Side-chain changes in a minibinder for 5-hydroxyisourate hydrolase

The starting design is a 92-residue minibinder that lays its first and third helices against strands and loops of its target, 5-hydroxyisourate hydrolase from Drosophilinae. All structures here are computer models, and all effects on binding are predicted from them rather than measured.

Target sequence: MDARKFSTHILDTSVGKAAANVRVTVSRLDEIQEWRSLRAAQTDADGRCLLLEPGQFPGGIYKLTFHVGAYYAERNVRTLYPAIDLIVDCSENQNYHIPLLLNPFGYSTYRGT

Starting binder: MNLIEIGEEALELAKVMARFEGEDDLAESLKIEKASGESVTYKVKDKNGKEKKITIDKYGNSSIDEADPKAHLAYLLLANIFNYFLHKYILN

Predicted complex (target, then binder):
Amino acid sequence: MDARKFSTHILDTSVGKAAANVRVTVSRLDEIQEWRSLRAAQTDADGRCLLLEPGQFPGGIYKLTFHVGAYYAERNVRTLYPAIDLIVDCSENQNYHIPLLLNPFGYSTYRGT
Amino acid sequence: MNLIEIGEEALELAKVMARFEGEDDLAESLKIEKASGESVTYKVKDKNGKEKKITIDKYGNSSIDEADPKAHLAYLLLANIFNYFLHKYILN
Repeated sequence: MDARKFSTHILDTSVGKAAANVRVTVSRLDEIQEWRSLRAAQTDADGRCLLLEPGQFPGGIYKLTFHVGAYYAERNVRTLYPAIDLIVDCSENQNYHIPLLLNPFGYSTYRGT
Repeated sequence: MNLIEIGEEALELAKVMARFEGEDDLAESLKIEKASGESVTYKVKDKNGKEKKITIDKYGNSSIDEADPKAHLAYLLLANIFNYFLHKYILN
């Protein structure tokens, strides 16, 4: 668990480009079933974001919040999504890469490599 | 854009995005098998080299042969991109 990392990659399918400067926040479900905020980061020019580094990524259930509303607002694009929450079970001893395929009308996510 | 043009654009974007995720072999195998004003059918190879088909129609209904996670990624990419273009050019 200590050597693994948690990462994402956001692709804006409406323009065929990486989604840069998207704010992503990470929370972990604690022992009393409440979300504990751990970190906030922004995607880089390639739409990539390291969420948790080795040594900062214990096993557990995490929530990613993609703040896509602000991203589209800066581009004068309407969307129904102020934010997108994704709950992920990260209990296996390996890296978790969770991309987001995003457009103003819908999204998809999957476990990448 | 008409449905055939949407299908071709979705193919090209899906290949680019698969490569962004390090799935170059998936991107190379992904091709249009047939296309019409009613639907577009794609083919892709799974991790074992077996051909799988993905069909998306003019209403956005989609299907895929039973597939491994890599071939299923091609389906997710195509379905997402196709949905966007359908909404933008056909269903409005």

On the binder's helix 1, Met17 rests against target Leu11, Thr13 and Gly16, while Glu21 hydrogen-bonds to target His9 and His97. On helix 3, Leu73 and Leu76 meet target Tyr110, Asn80 hydrogen-bonds to target Thr13 and the Leu101 backbone, and Tyr84 covers target Ser14, Asn103, Pro104 and Phe105. Each step changes the best binder so far, the incumbent, and is compared with it.

1. Is the L73F, I81V variant worth synthesizing for tighter binding? Likely yes: predicted binding improves, and it becomes the incumbent. Both helix 3 positions keep their partners, Phe73 against target Tyr110 and Val81 against target Thr13. Elsewhere, binder Glu21 gains a salt bridge to target Arg48 as binder Phe20 loses its backbone hydrogen bond there. Pairing two aromatic rings may help, but neither change is tested alone.

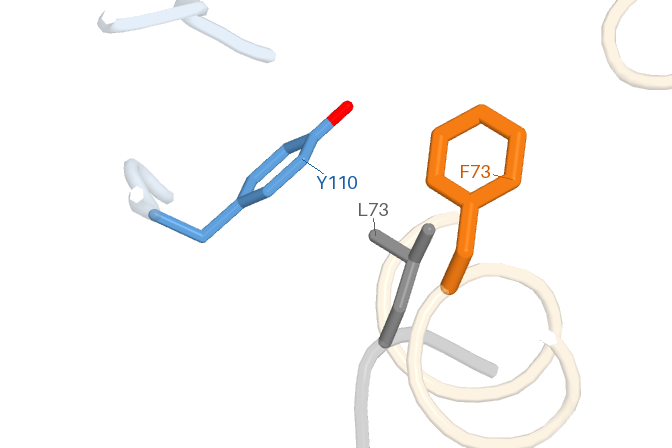
L73F beside target Tyr110, with the old side chain gray, the new one orange and the target blue. Only one of the repeated predictions is pictured each time, with dashes for its possible hydrogen bonds; the text goes by what most predictions agree on, which may be fewer bonds.

2. Should P69E be a priority when choosing binders to make? No, predicted binding falls. Neither proline nor glutamate at this helix 3 position holds a steady contact with the target, so the contacts leave the loss unexplained.

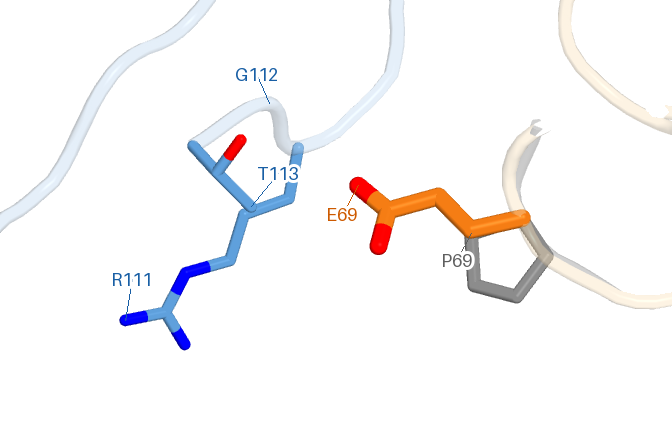
P69E with target Arg111, Gly112 and Thr113.

3. What happens to binding with V16L and L76E? It is predicted to get much weaker. Binder Val16, on helix 1, only grazes target Gly16, whereas Leu76 lies against target Tyr110. The variant cannot be placed reliably, so its contacts are unknown. Putting a charge where leucine covers a ring is a plausible cause, though V16L may contribute.

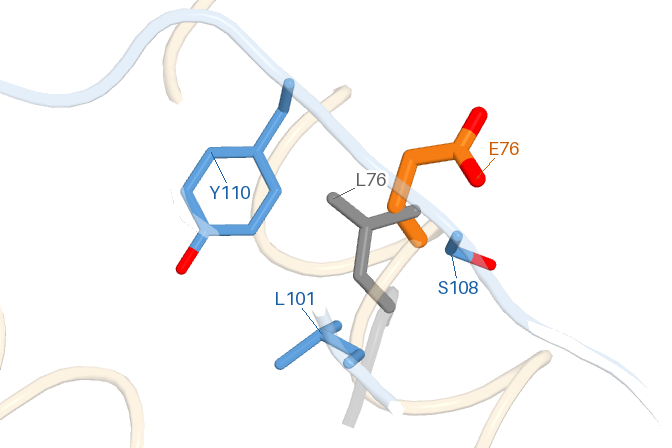
L76E with target Leu101, Ser108 and Tyr110.

4. What impact does Y84H have on binding strength? Predicted strength decreases sharply. Binder Tyr84 spans target Ser14, Asn103, Pro104 and Phe105, and with histidine no dependable arrangement emerges. The smaller, more polar ring probably covers this patch poorly.

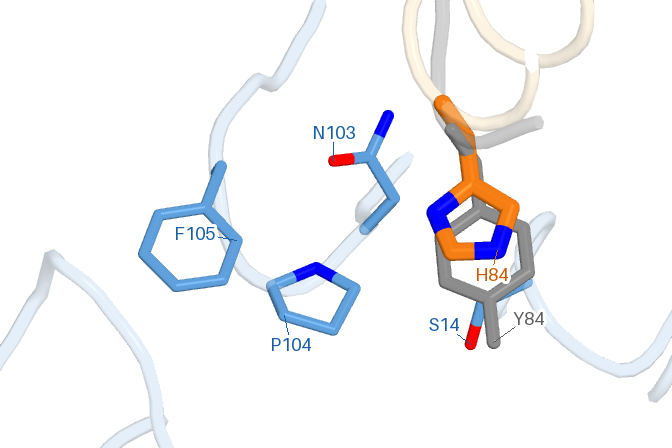
Y84H with target Ser14, Asn103, Pro104 and Phe105.

5. In which direction does Y84G shift affinity? Downward, by prediction. In place of tyrosine's broad contact, glycine just brushes target Asn103. Lost packing is the likely reason, and glycine's flexibility may also loosen helix 3.

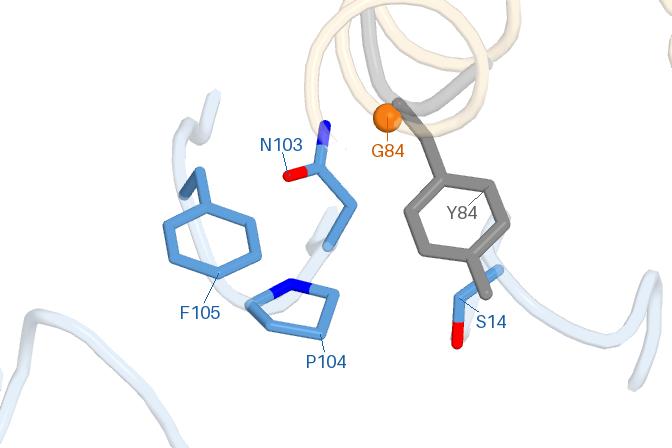
Y84G with target Ser14, Asn103, Pro104 and Phe105.

6. Is a variant with G37S, L78I, N83L and Y84G worth making? No, it is expected to bind far worse. Binder positions 37, in a loop, and 78, on helix 3, have no lasting target contact before or after. Leu83 trades a hydrogen bond to target Asn103 for a light touch on target Phe105 and Gly106, and Gly84 again gives up the ring's packing. These two losses are the likeliest causes, although their shares cannot be separated.

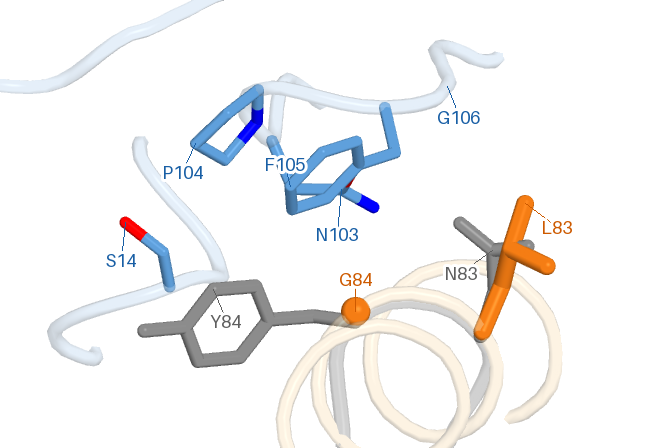
Y84G and N83L with target Ser14 and Asn103 through Gly106.

7. Does the combination L13R, K43V, P69E and V81I deserve priority? Yes, predicted binding rises, and all four changes enter the incumbent. Where binder Leu13 on helix 1 only skims a target loop, Arg13 hydrogen-bonds to the backbone of target Thr13 and Ser14 and rests on Gly16. Arginine's long reach and hydrogen-bond donors suit exposed backbone carbonyls. Binder Glu69 now hydrogen-bonds to target Thr113, the restored Ile81 still meets target Thr13, and position 43, on a strand, stays out of contact. P69E alone loses in step 2, so its value may depend on its companions, or they may outweigh it.

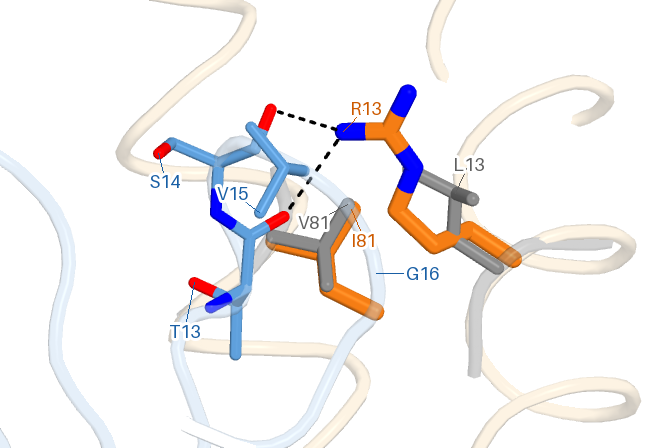
L13R and V81I with target Thr13, Ser14, Val15 and Gly16.

8. What happens if we go with M17V, L77V, I81L and N83I? Modelled binding gets far weaker. Binder Val17 keeps target Leu11 but lacks methionine's reach to Thr13 and Gly16. Ile83 leans on target Phe105 instead of hydrogen-bonding to Asn103. Val77 settles against target Leu101, and Leu81 retains target Thr13. The shortened side chain at 17 and the missing bond at 83 are reasonable suspects, but neither is isolated.

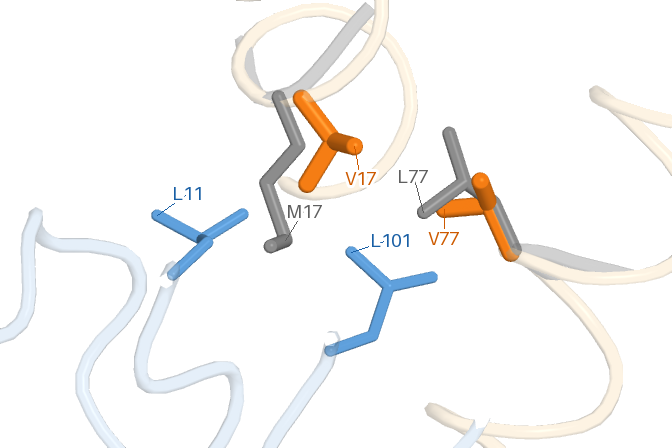
M17V and L77V with target Leu11 and Leu101, the old binder laid onto the new pose.

9. How does R13V affect binding strength? Computed strength decreases. Valine makes only glancing contact with target Thr13 and Gly16, and its side chain cannot replace arginine's hydrogen bonds to the loop backbone. This single change supports the inference that binder Arg13 contributes to the gain in step 7.

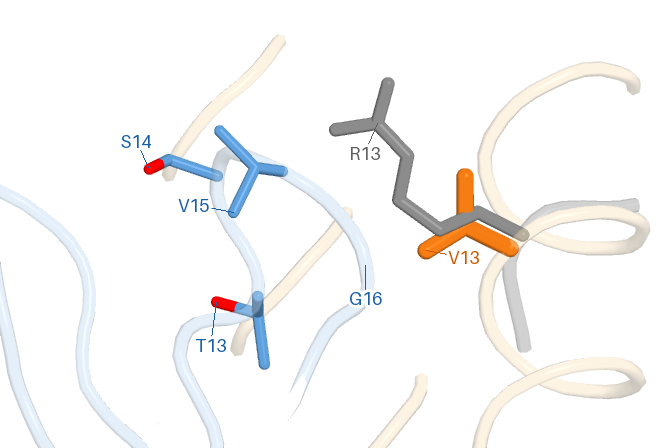
R13V with target Thr13, Ser14, Val15 and Gly16.

10. Which way does F73S move affinity? Steeply downward, by prediction. In the incumbent, Phe73 bridges target Leu11 and Tyr110, while serine reaches only Tyr110. A small polar group probably leaves this hydrophobic space underfilled.

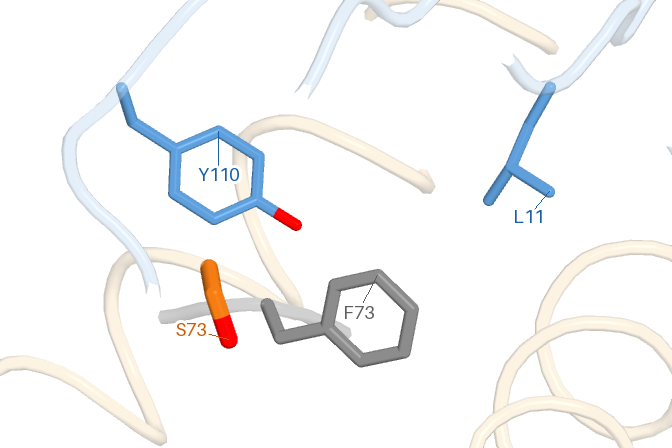
F73S with target Leu11 and Tyr110.

11. Is the M17S, E21H variant worth synthesizing? No, it is predicted to bind much worse. Binder Met17 covers target Leu11, Thr13 and Gly16, and binder Glu21 hydrogen-bonds to target His9 and pairs with Arg48. The variant has no trustworthy placement. Losing hydrophobic bulk and negative charge together may undo the hold of helix 1.

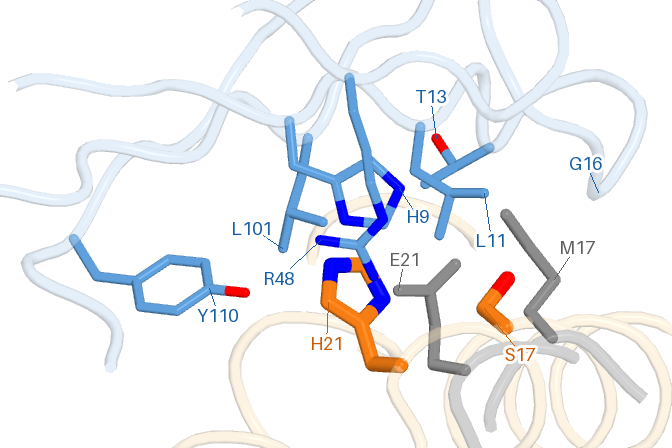
M17S and E21H with target residues including His9, Leu11, Thr13, Gly16 and Arg48.

12. Should E69Y be prioritized? No, expected binding falls. Tyrosine lies against target Gly112 and Thr113 but loses glutamate's hydrogen bond to Thr113. Once that bond is available, it appears to be worth more than an aromatic ring's bulk.

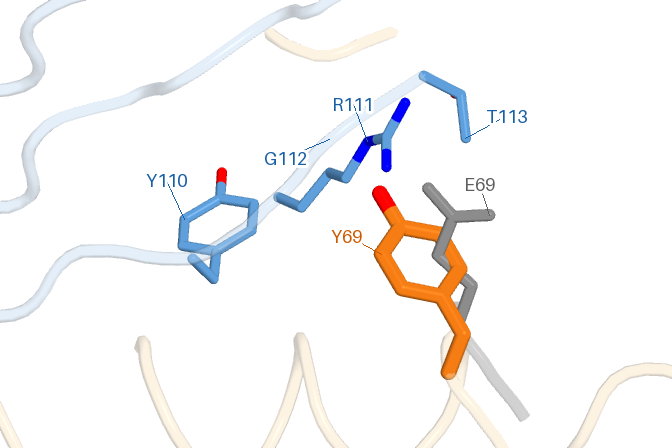
E69Y with target Tyr110, Arg111, Gly112 and Thr113.

13. What happens to binding with Y75L? It is predicted to improve, and this variant becomes the incumbent. Neither residue at this helix 3 position steadily touches the target. Binder Glu69 gains packing against target Gly112, so the effect may be indirect, but the contacts do not establish a cause.

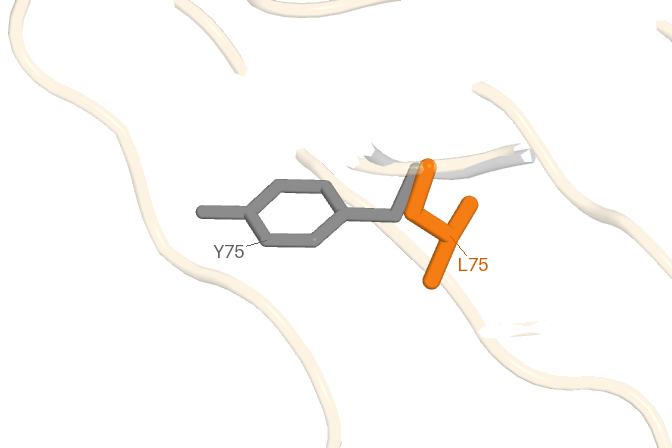
Y75L, with no target residue close enough to be drawn.

14. What impact does Y84G have on this incumbent? Predicted binding strength decreases greatly. Tyrosine's spread over target Ser14 and Asn103 through Phe105 again shrinks to a faint touch on Asn103, and binder Leu77 loses target Leu101. A new hydrogen bond from binder Asn80 to the target Gly106 backbone apparently cannot compensate.

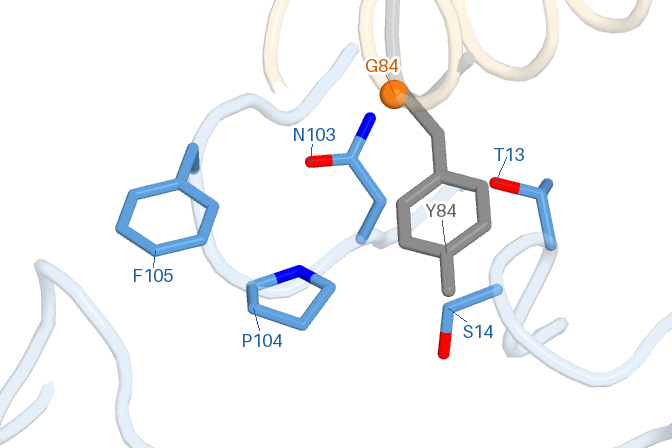
Y84G with target Thr13, Ser14, Asn103, Pro104 and Phe105.

15. In which direction do E21M, E69D, N80H and H87Y shift affinity? Predicted affinity drops a long way. Binder Met21 touches target His9 and Leu11 but forfeits the His9 hydrogen bond and the Arg48 salt bridge. The shorter Asp69 loses hold of target Gly112 and Thr113. His80 touches more of the target than asparagine does, yet the hydrogen bonds from binder positions 80 and 83 to target Asn103 disappear. Tyr87 keeps target Phe105. Taken together, wider packing seems a poor exchange for these polar pairings.

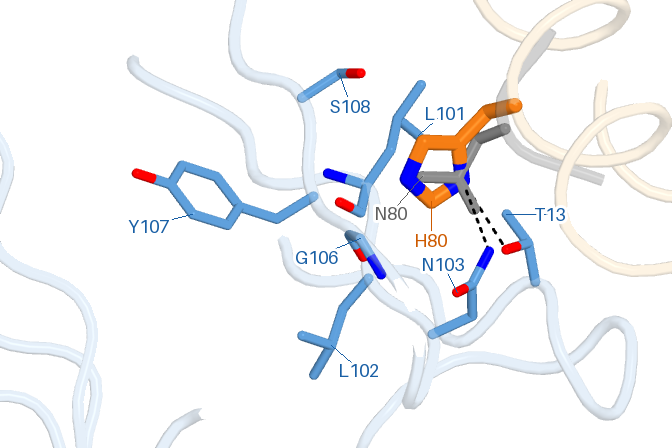
N80H with target Thr13, Leu101 through Asn103, and Gly106 through Ser108.

16. Is the Y84G, H87Y variant worth making? No, it is expected to bind worse. Binder Tyr87 meets target Phe105 as histidine does, while Gly84 scarcely reaches target Asn103 and binder Leu77 again loses target Leu101. The drop is milder than in step 14, which suggests that Tyr87 offsets some of the damage, though the contacts do not show how.

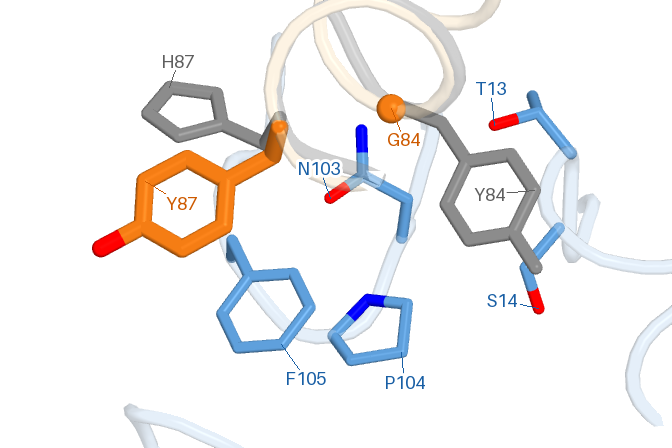
Y84G and H87Y with target Thr13, Ser14, Asn103, Pro104 and Phe105.

The best design overall comes from step 13. It carries L13R, K43V, P69E, L73F and Y75L, with position 81 back at isoleucine. Its interface is modelled with confidence, and it is predicted to bind far better than the start.

Final binder: MNLIEIGEEALERAKVMARFEGEDDLAESLKIEKASGESVTYVVKDKNGKEKKITIDKYGNSSIDEADEKAHFALLLLANIFNYFLHKYILN

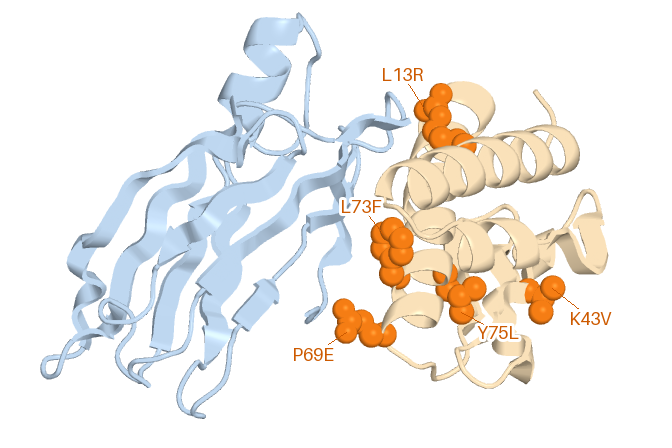
The whole final complex, with the target pale blue, the binder pale orange and the side chains that differ from the start as orange spheres.

On helix 3, the predictions favor large aromatic side chains: Phe73 between target Leu11 and Tyr110, and Tyr84 across target Ser14 and Asn103 through Phe105. They also favor long polar ones, with Arg13 bonding to the backbone of target Thr13 and Ser14 and, in the later designs, Glu69 reaching target Thr113. Single changes support all four, as well as leucine at 75, which has no steady target contact.

Less certainly, because the evidence comes from combined changes, they favor a long hydrophobic Met17 over target Leu11, Thr13 and Gly16, an acidic Glu21 beside target His9 and Arg48, a nonpolar Leu76 on target Tyr110, and the amides of Asn80 and Asn83 at target Asn103. They argue against shrinking the aromatic side chains at 73 and 84, placing a charge at 76, or trading well-placed hydrogen bonds and the salt bridge for packing alone.